The target is a DUF3368 domain-containing protein from Bacteroidota, and the sequence used here may be only one domain of it. The binder is a minibinder of 85 residues. Everything said below about structure and binding is a product of computation, and nothing has been measured at the bench.

Target sequence: MIIVSDTSVITNLYQIGQLDILEELFSEIVIPQGVYEELEKLPEQKMQIDAINWITIRKIKDEARYFQLRKTLDRGESESIVLAIELRADALLIDEKKGRKIARESGVEVPGLLGVLWKQKLKA

Starting binder sequence: NQEEEIAEAINSLLDSLQDELEEMAEEISSEKSFMIAYEIIKILIRRMFRQARKVITKRRLDRLHRRFQRILRNFERKMRRKLNQ

The site on the target is built mostly from helices. Its greasy centre is formed by the target's L113, L114, L117 and W118, with the target's L13, I16 and I21 supplying a second nonpolar area. Charge surrounds these patches: the target's K97, R100 and R104 are basic, while its D20 and E24 are acidic. The target's N12, Q15 and Q18 add polar groups, and a loop through P111 and G112 borders the centre.

The starting binder meets this site with two helices. On helix 1, the binder's L21 and M24 pack against the target's L114, while its D19 and E23 form salt bridges with the target's basic residues. On helix 2, the binder's I36, I40, I41 and L44 cover the nonpolar centre, and its R47 pairs with the target's D20 and E24. The starting design is the first baseline, and each mutant is compared with the baseline of the moment.

The first mutant carries I28V, in the loop between the binder's two helices. It is predicted to diminish binding greatly, so the baseline stays. In the baseline, I28 packs against the target's W118. With valine, the model no longer settles on a trustworthy placement of the binder, so there are no new contacts to compare. Valine is smaller and would cover less of the tryptophan, but that alone hardly explains so large a drop.

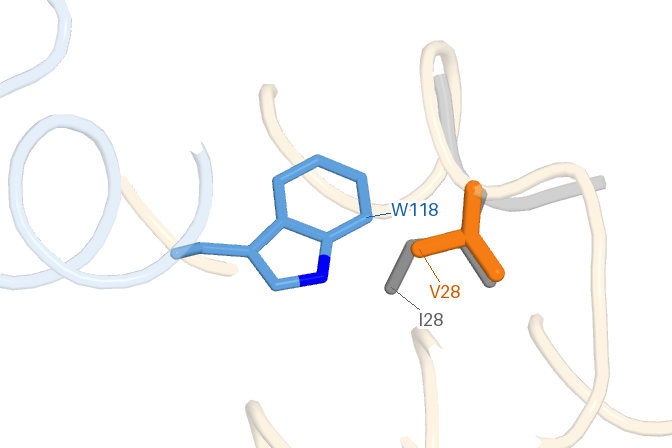
Close-up of I28V near the target's W118, with the old side chain in gray, the new one in orange and the target's residue in blue. In every panel, a dashed line is a polar contact in that particular model; the discussion ignores those that don't recur across predictions.

Next comes L17Y, on the binder's helix 1. This mutant ranks higher than the baseline and replaces it. L17 only grazes the target's L114; Y17 makes light contact with both L113 and L114. Tyrosine is larger and aromatic, which probably helps it reach more of this nonpolar surface. Nearby, the binder's E20 exchanges a hydrogen bond to the backbone of the target's G112 for one to the backbone of L113, and the binder's L44 now packs on the target's L117.

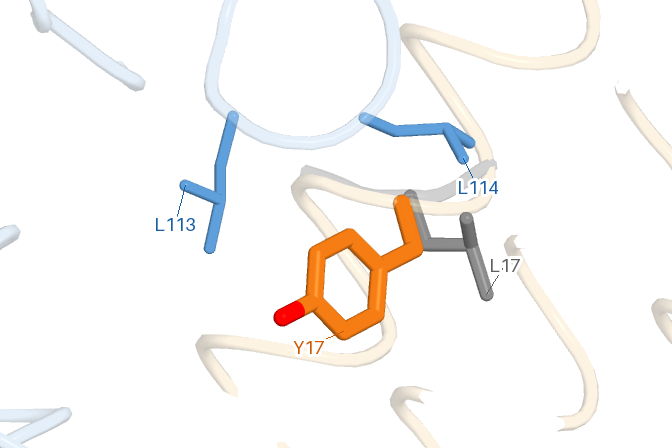
Close-up of L17Y beside the target's L113 and L114.

The mutant A37T/Q51S changes two positions on the binder's helix 2. It ranks far lower, and the baseline is kept. A37 sits against the target's W118, and Q51 lightly touches the target's I16 and Q18. In the mutant the whole binder shifts: T37 packs on the target's G112 and hydrogen-bonds to its backbone, while S51 has no lasting contact. Threonine brings a polar group to a place that faced an aromatic ring, which may contribute, but the pair cannot be separated here.

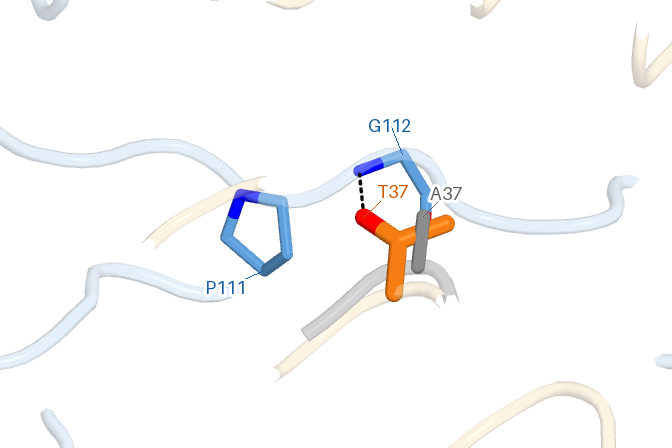
Close-up of A37T near the target's P111 and G112, with the old binder laid onto the new pose.

S12N/M24L places both of its mutations on the binder's helix 1. The mutant is predicted to boost binding and becomes the new baseline. S12 merely brushes the target's N12, whereas the binder's N12 packs against that residue and hydrogen-bonds to it. At position 24, leucine keeps the contacts methionine made with the target's L114 and W118 and adds G115. The likely reason is a better polar match at one end and a retained nonpolar one at the other, though neither mutation can claim the gain alone. It comes despite the loss of the binder E20's hydrogen bonds to the backbone of the target's L113 and G115, and of A37's packing on W118.

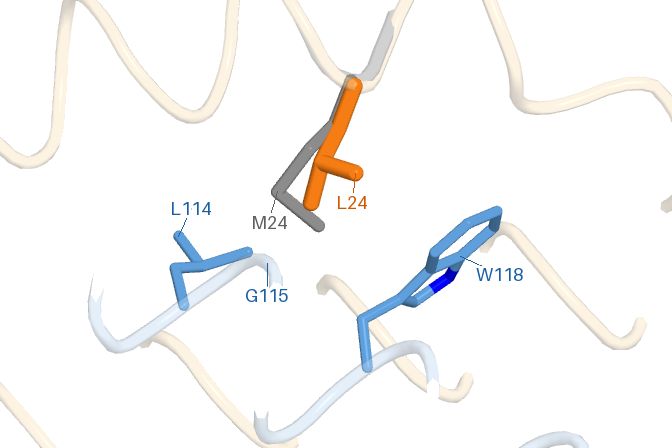
Close-up of M24L among the target's L114, G115 and W118.

A37L returns to the middle of the binder's helix 2. Binding is predicted to stay about the same, and the baseline is retained. A37 lies lightly against the target's W118; L37 packs on it properly, as expected of a larger nonpolar side chain. Other contacts are redistributed. The binder's E5 and E20 gain hydrogen bonds and its Y17 packs on the target's L114, but the binder's L13, I36 and L44 each lose a packing contact. These exchanges may roughly cancel.

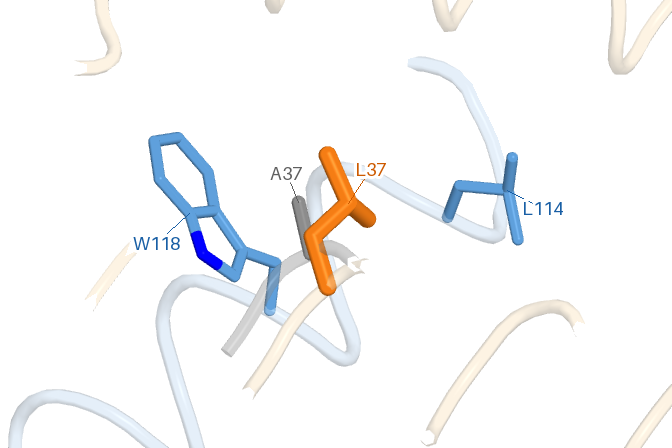
Close-up of A37L against the target's L114 and W118.

E5R reverses a charge near the start of the binder's helix 1. The mutant ranks level with the baseline, which therefore remains. E5 has only slight contact with the target's Q15, while R5 packs on Q15 and forms a hydrogen bond with it. Glutamine is polar but uncharged, so it plausibly accepts either side chain without strongly preferring one.

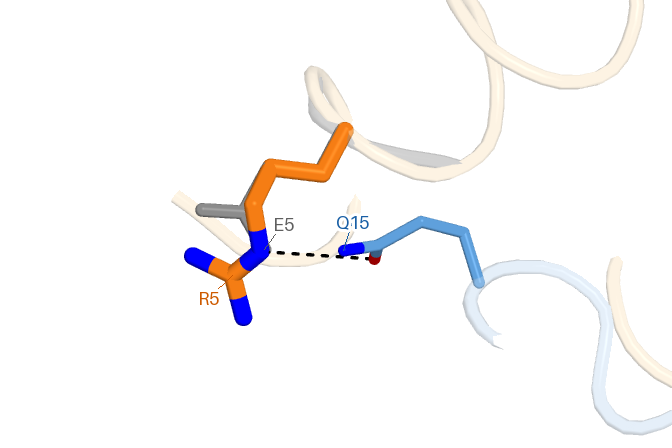
Close-up of E5R beside the target's Q15.

L44V/K54R makes two conservative changes on the binder's helix 2. No real change in binding is predicted, and the baseline stands. L44 packs on the target's L114 and L117; V44 moves to L113 and L114, remaining on the nonpolar patch despite its smaller size. Position 54 has no lasting contact with the target, whether lysine or arginine is there. Elsewhere, the binder's Y17 packs on the target's L114, and its E20 regains a hydrogen bond to the backbone of L113. Because both mutations arrive together, the level result belongs to the pair.

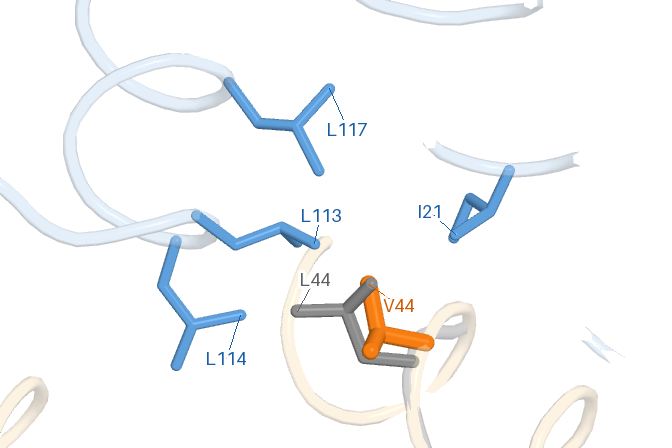
Close-up of L44V near the target's I21, L113, L114 and L117.

Q51G removes a whole side chain toward the far end of the binder's contact surface on helix 2. The mutant is predicted to bind about as well as the baseline, which is not replaced. Q51 packs on the target's I16, and G51 scarcely reaches it. A polar glutamine probably gains little from a nonpolar isoleucine, which would make its loss cheap.

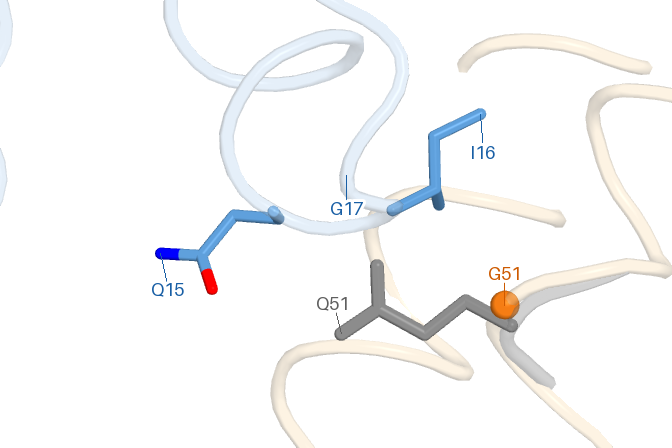
Close-up of Q51G near the target's Q15, I16 and G17.

E20R/I40M changes one residue on each of the binder's helices. It is predicted to diminish binding severely, and the baseline is unchanged. E20 packs on the target's G112 and L114 and hydrogen-bonds to the backbone of L114. R20 instead bonds to the backbone of G112, packs on V116 and lies close to the target's R100, a like charge. I40, which covers the target's L114, L117, W118 and K121, gives way to M40, which packs on L25, F26 and L114 in a different pose. Repulsion between the two arginines is one plausible cause, but the mutant does not show which mutation does the damage.

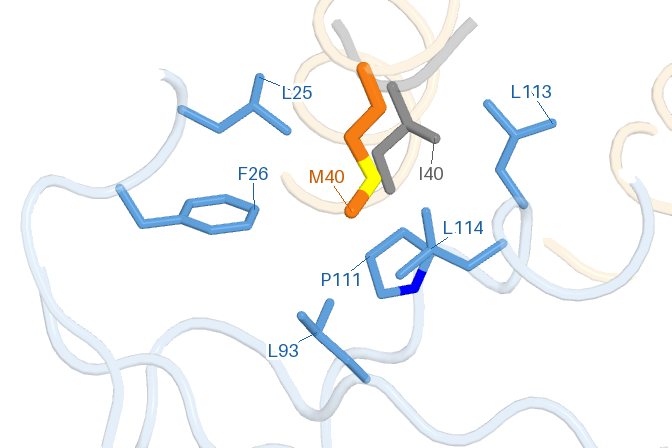
Close-up of I40M near the target's L25, F26, L93, P111, L113 and L114, with the old binder laid onto the new pose.

I40V tests a smaller change at the same helix 2 position, by itself. This mutant ranks higher and is the new baseline. V40 keeps the packing that I40 had on the target's L114, L117 and K121 but gives up W118. Valine remains nonpolar, in keeping with the leucines it faces. Still, the contacts show a loss and no gain, so they do not explain the improvement.

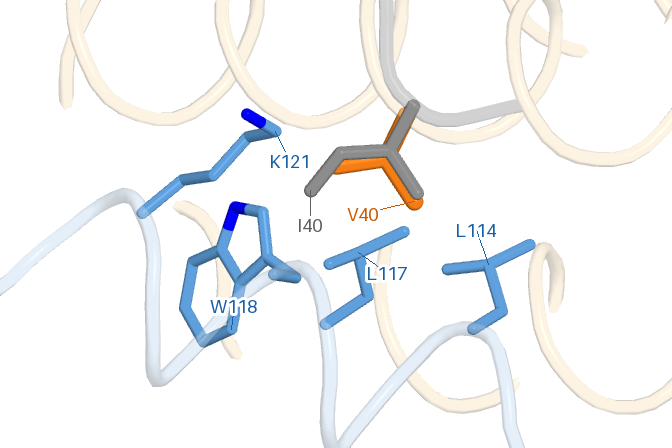
Close-up of I40V among the target's L114, L117, W118 and K121.

K54R now appears alone, on the binder's helix 2. Predicted binding is essentially unaltered, and the baseline carries on. Neither K54 nor R54 holds any lasting contact with the target. Both side chains are also positively charged, so a level result is unsurprising.

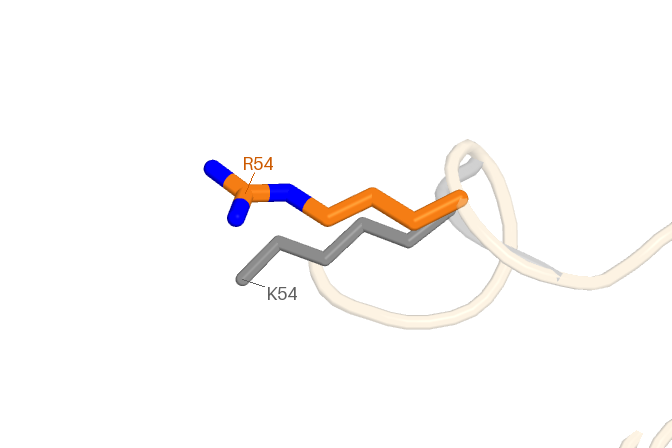
Close-up of K54R, where no target residue is close enough to be drawn.

E5R is tried again, this time on the newer baseline. Again the mutant ranks about equal, and the baseline is not displaced. E5 has a faint contact with the target's Q15, and R5 packs on it, now without the hydrogen bond seen earlier. The extra contact with a neutral residue seems to be worth little, whichever charge the binder presents.

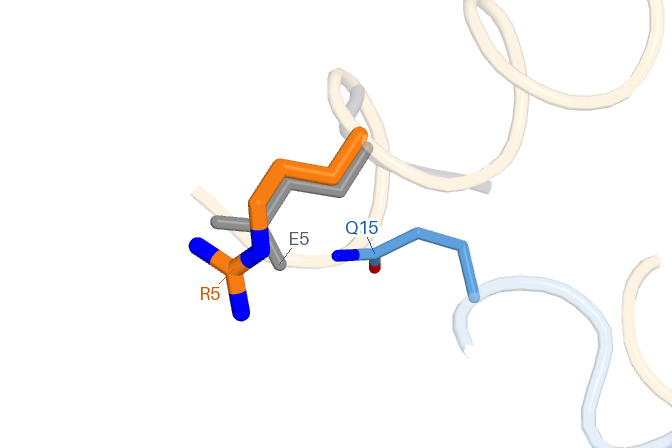
Close-up of E5R at the target's Q15 on the newer baseline.

Q51G also gets a second test on this baseline. The prediction is once more for little or no change, and the baseline remains in place. Q51 packs on the target's I16, while G51 makes only light contact with I16 and Q18. As before, the lost glutamine contact appears to contribute little.

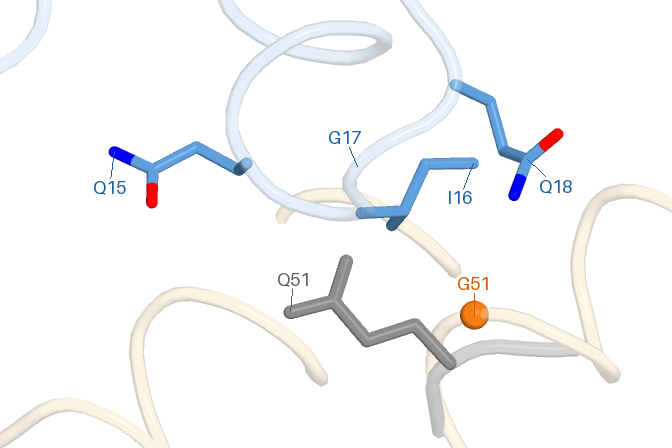
Close-up of Q51G near the target's Q15, I16, G17 and Q18 on the newer baseline.

E23D shortens an acidic side chain on the binder's helix 1. The mutant matches the baseline in rank, so the baseline holds. Both E23 and D23 form salt bridges with the target's R100 and R104. The negative charge is preserved, and that is probably what matters most opposite two arginines.

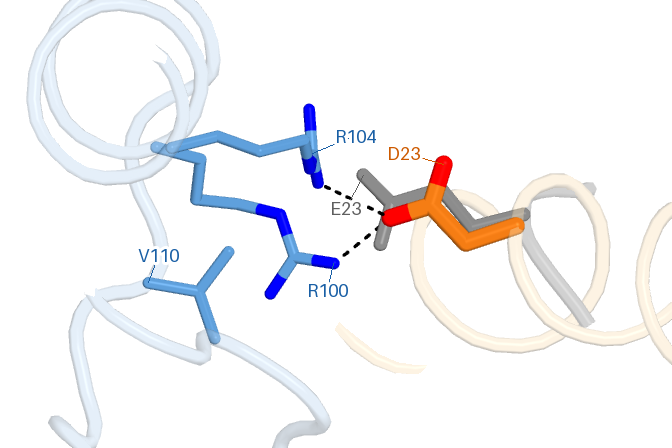
Close-up of E23D near the target's R100, R104 and V110.

E20A trims the binder's E20 back to a small nonpolar side chain. It is predicted to diminish binding, and the baseline survives. E20 packs on the target's G112 and L114 and hydrogen-bonds to the backbone of L114; A20 keeps only the packing on L114. The missing hydrogen bond is a reasonable explanation, since alanine's side chain cannot form one. A new hydrogen bond from the binder's S16 to the target's D95 does not make up the difference.

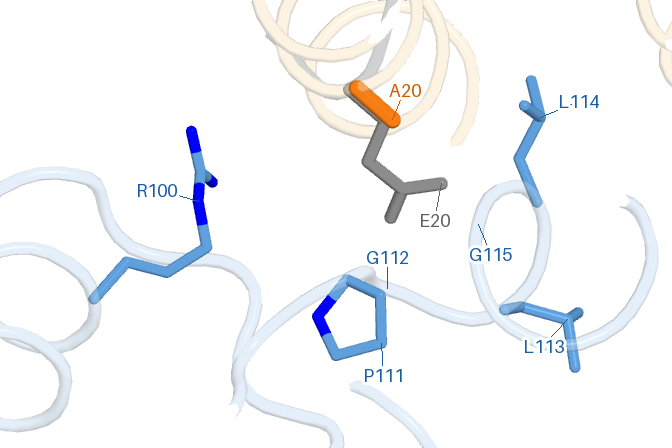
Close-up of E20A near the target's R100, P111, G112, L113, L114 and G115.

R50E reverses a charge on the binder's helix 2. Its predicted binding is on a par with the baseline, which is kept. R50 lightly touches the target's Q18, and E50 forms a hydrogen bond with it. The target's glutamine is neutral, so the change of charge may matter little here, and the added bond brings no visible benefit.

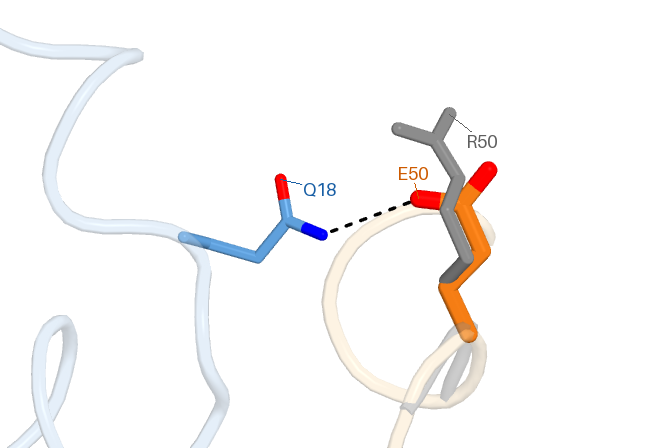
Close-up of R50E beside the target's Q18.

The best design overall is therefore the I40V mutant, which carries S12N/L17Y/M24L/I40V relative to the start. It ranks far higher than the starting design, and its modelled interface is confident.

Final binder sequence: NQEEEIAEAINNLLDSYQDELEELAEEISSEKSFMIAYEVIKILIRRMFRQARKVITKRRLDRLHRRFQRILRNFERKMRRKLNQ

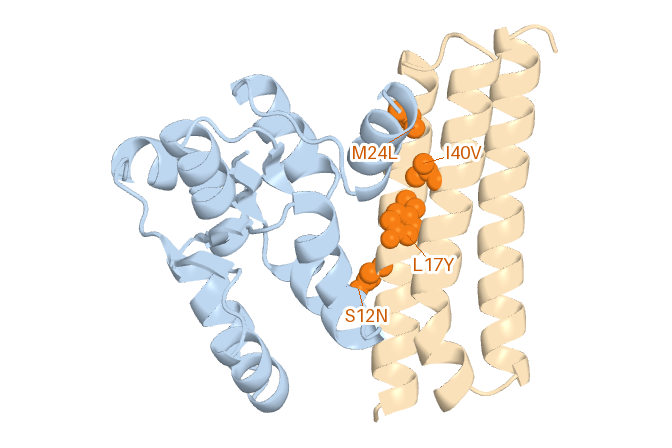
The whole final complex, with the target in pale blue, the binder in pale orange and the side chains that differ from the start as orange spheres.

What this target wants, as far as the predictions show, is a nonpolar ridge with polar groups placed around it. The ridge lies against the target's L113, L114, L117 and W118. The binder's positions 21, 24, 36, 40, 41 and 44 supply it with aliphatic side chains. Valine is favored over isoleucine at 40, and leucine is part of a favorable pair at 24. At 44, valine in place of leucine makes no clear difference when tested with K54R. Tyrosine is favored over leucine at 17, while 28 is best left as isoleucine.

Around the ridge, the predictions favor an acidic residue at 23, facing the target's R100 and R104, where glutamate and aspartate do equally well. They also favor glutamate at 20, which can hydrogen-bond to the target's backbone; alanine there is worse, and arginine belongs to a pair that fares much worse. The binder's D19 and R47 make charge-matched contacts in the final model, though neither is tested by mutation. Asparagine at 12 suits the target's N12 in the model, with its share of the gain unresolved.

Positions 5, 50, 51 and 54 tolerate the single changes tried, so they offer little leverage. At 37, leucine is tolerated, but threonine appears in a damaging pair and calls for caution. Above all, the predictions advise against putting positive charge near the target's arginines or giving up the backbone hydrogen bond at 20. They also warn that even a small trim, as at 28, can cost the whole predicted pose.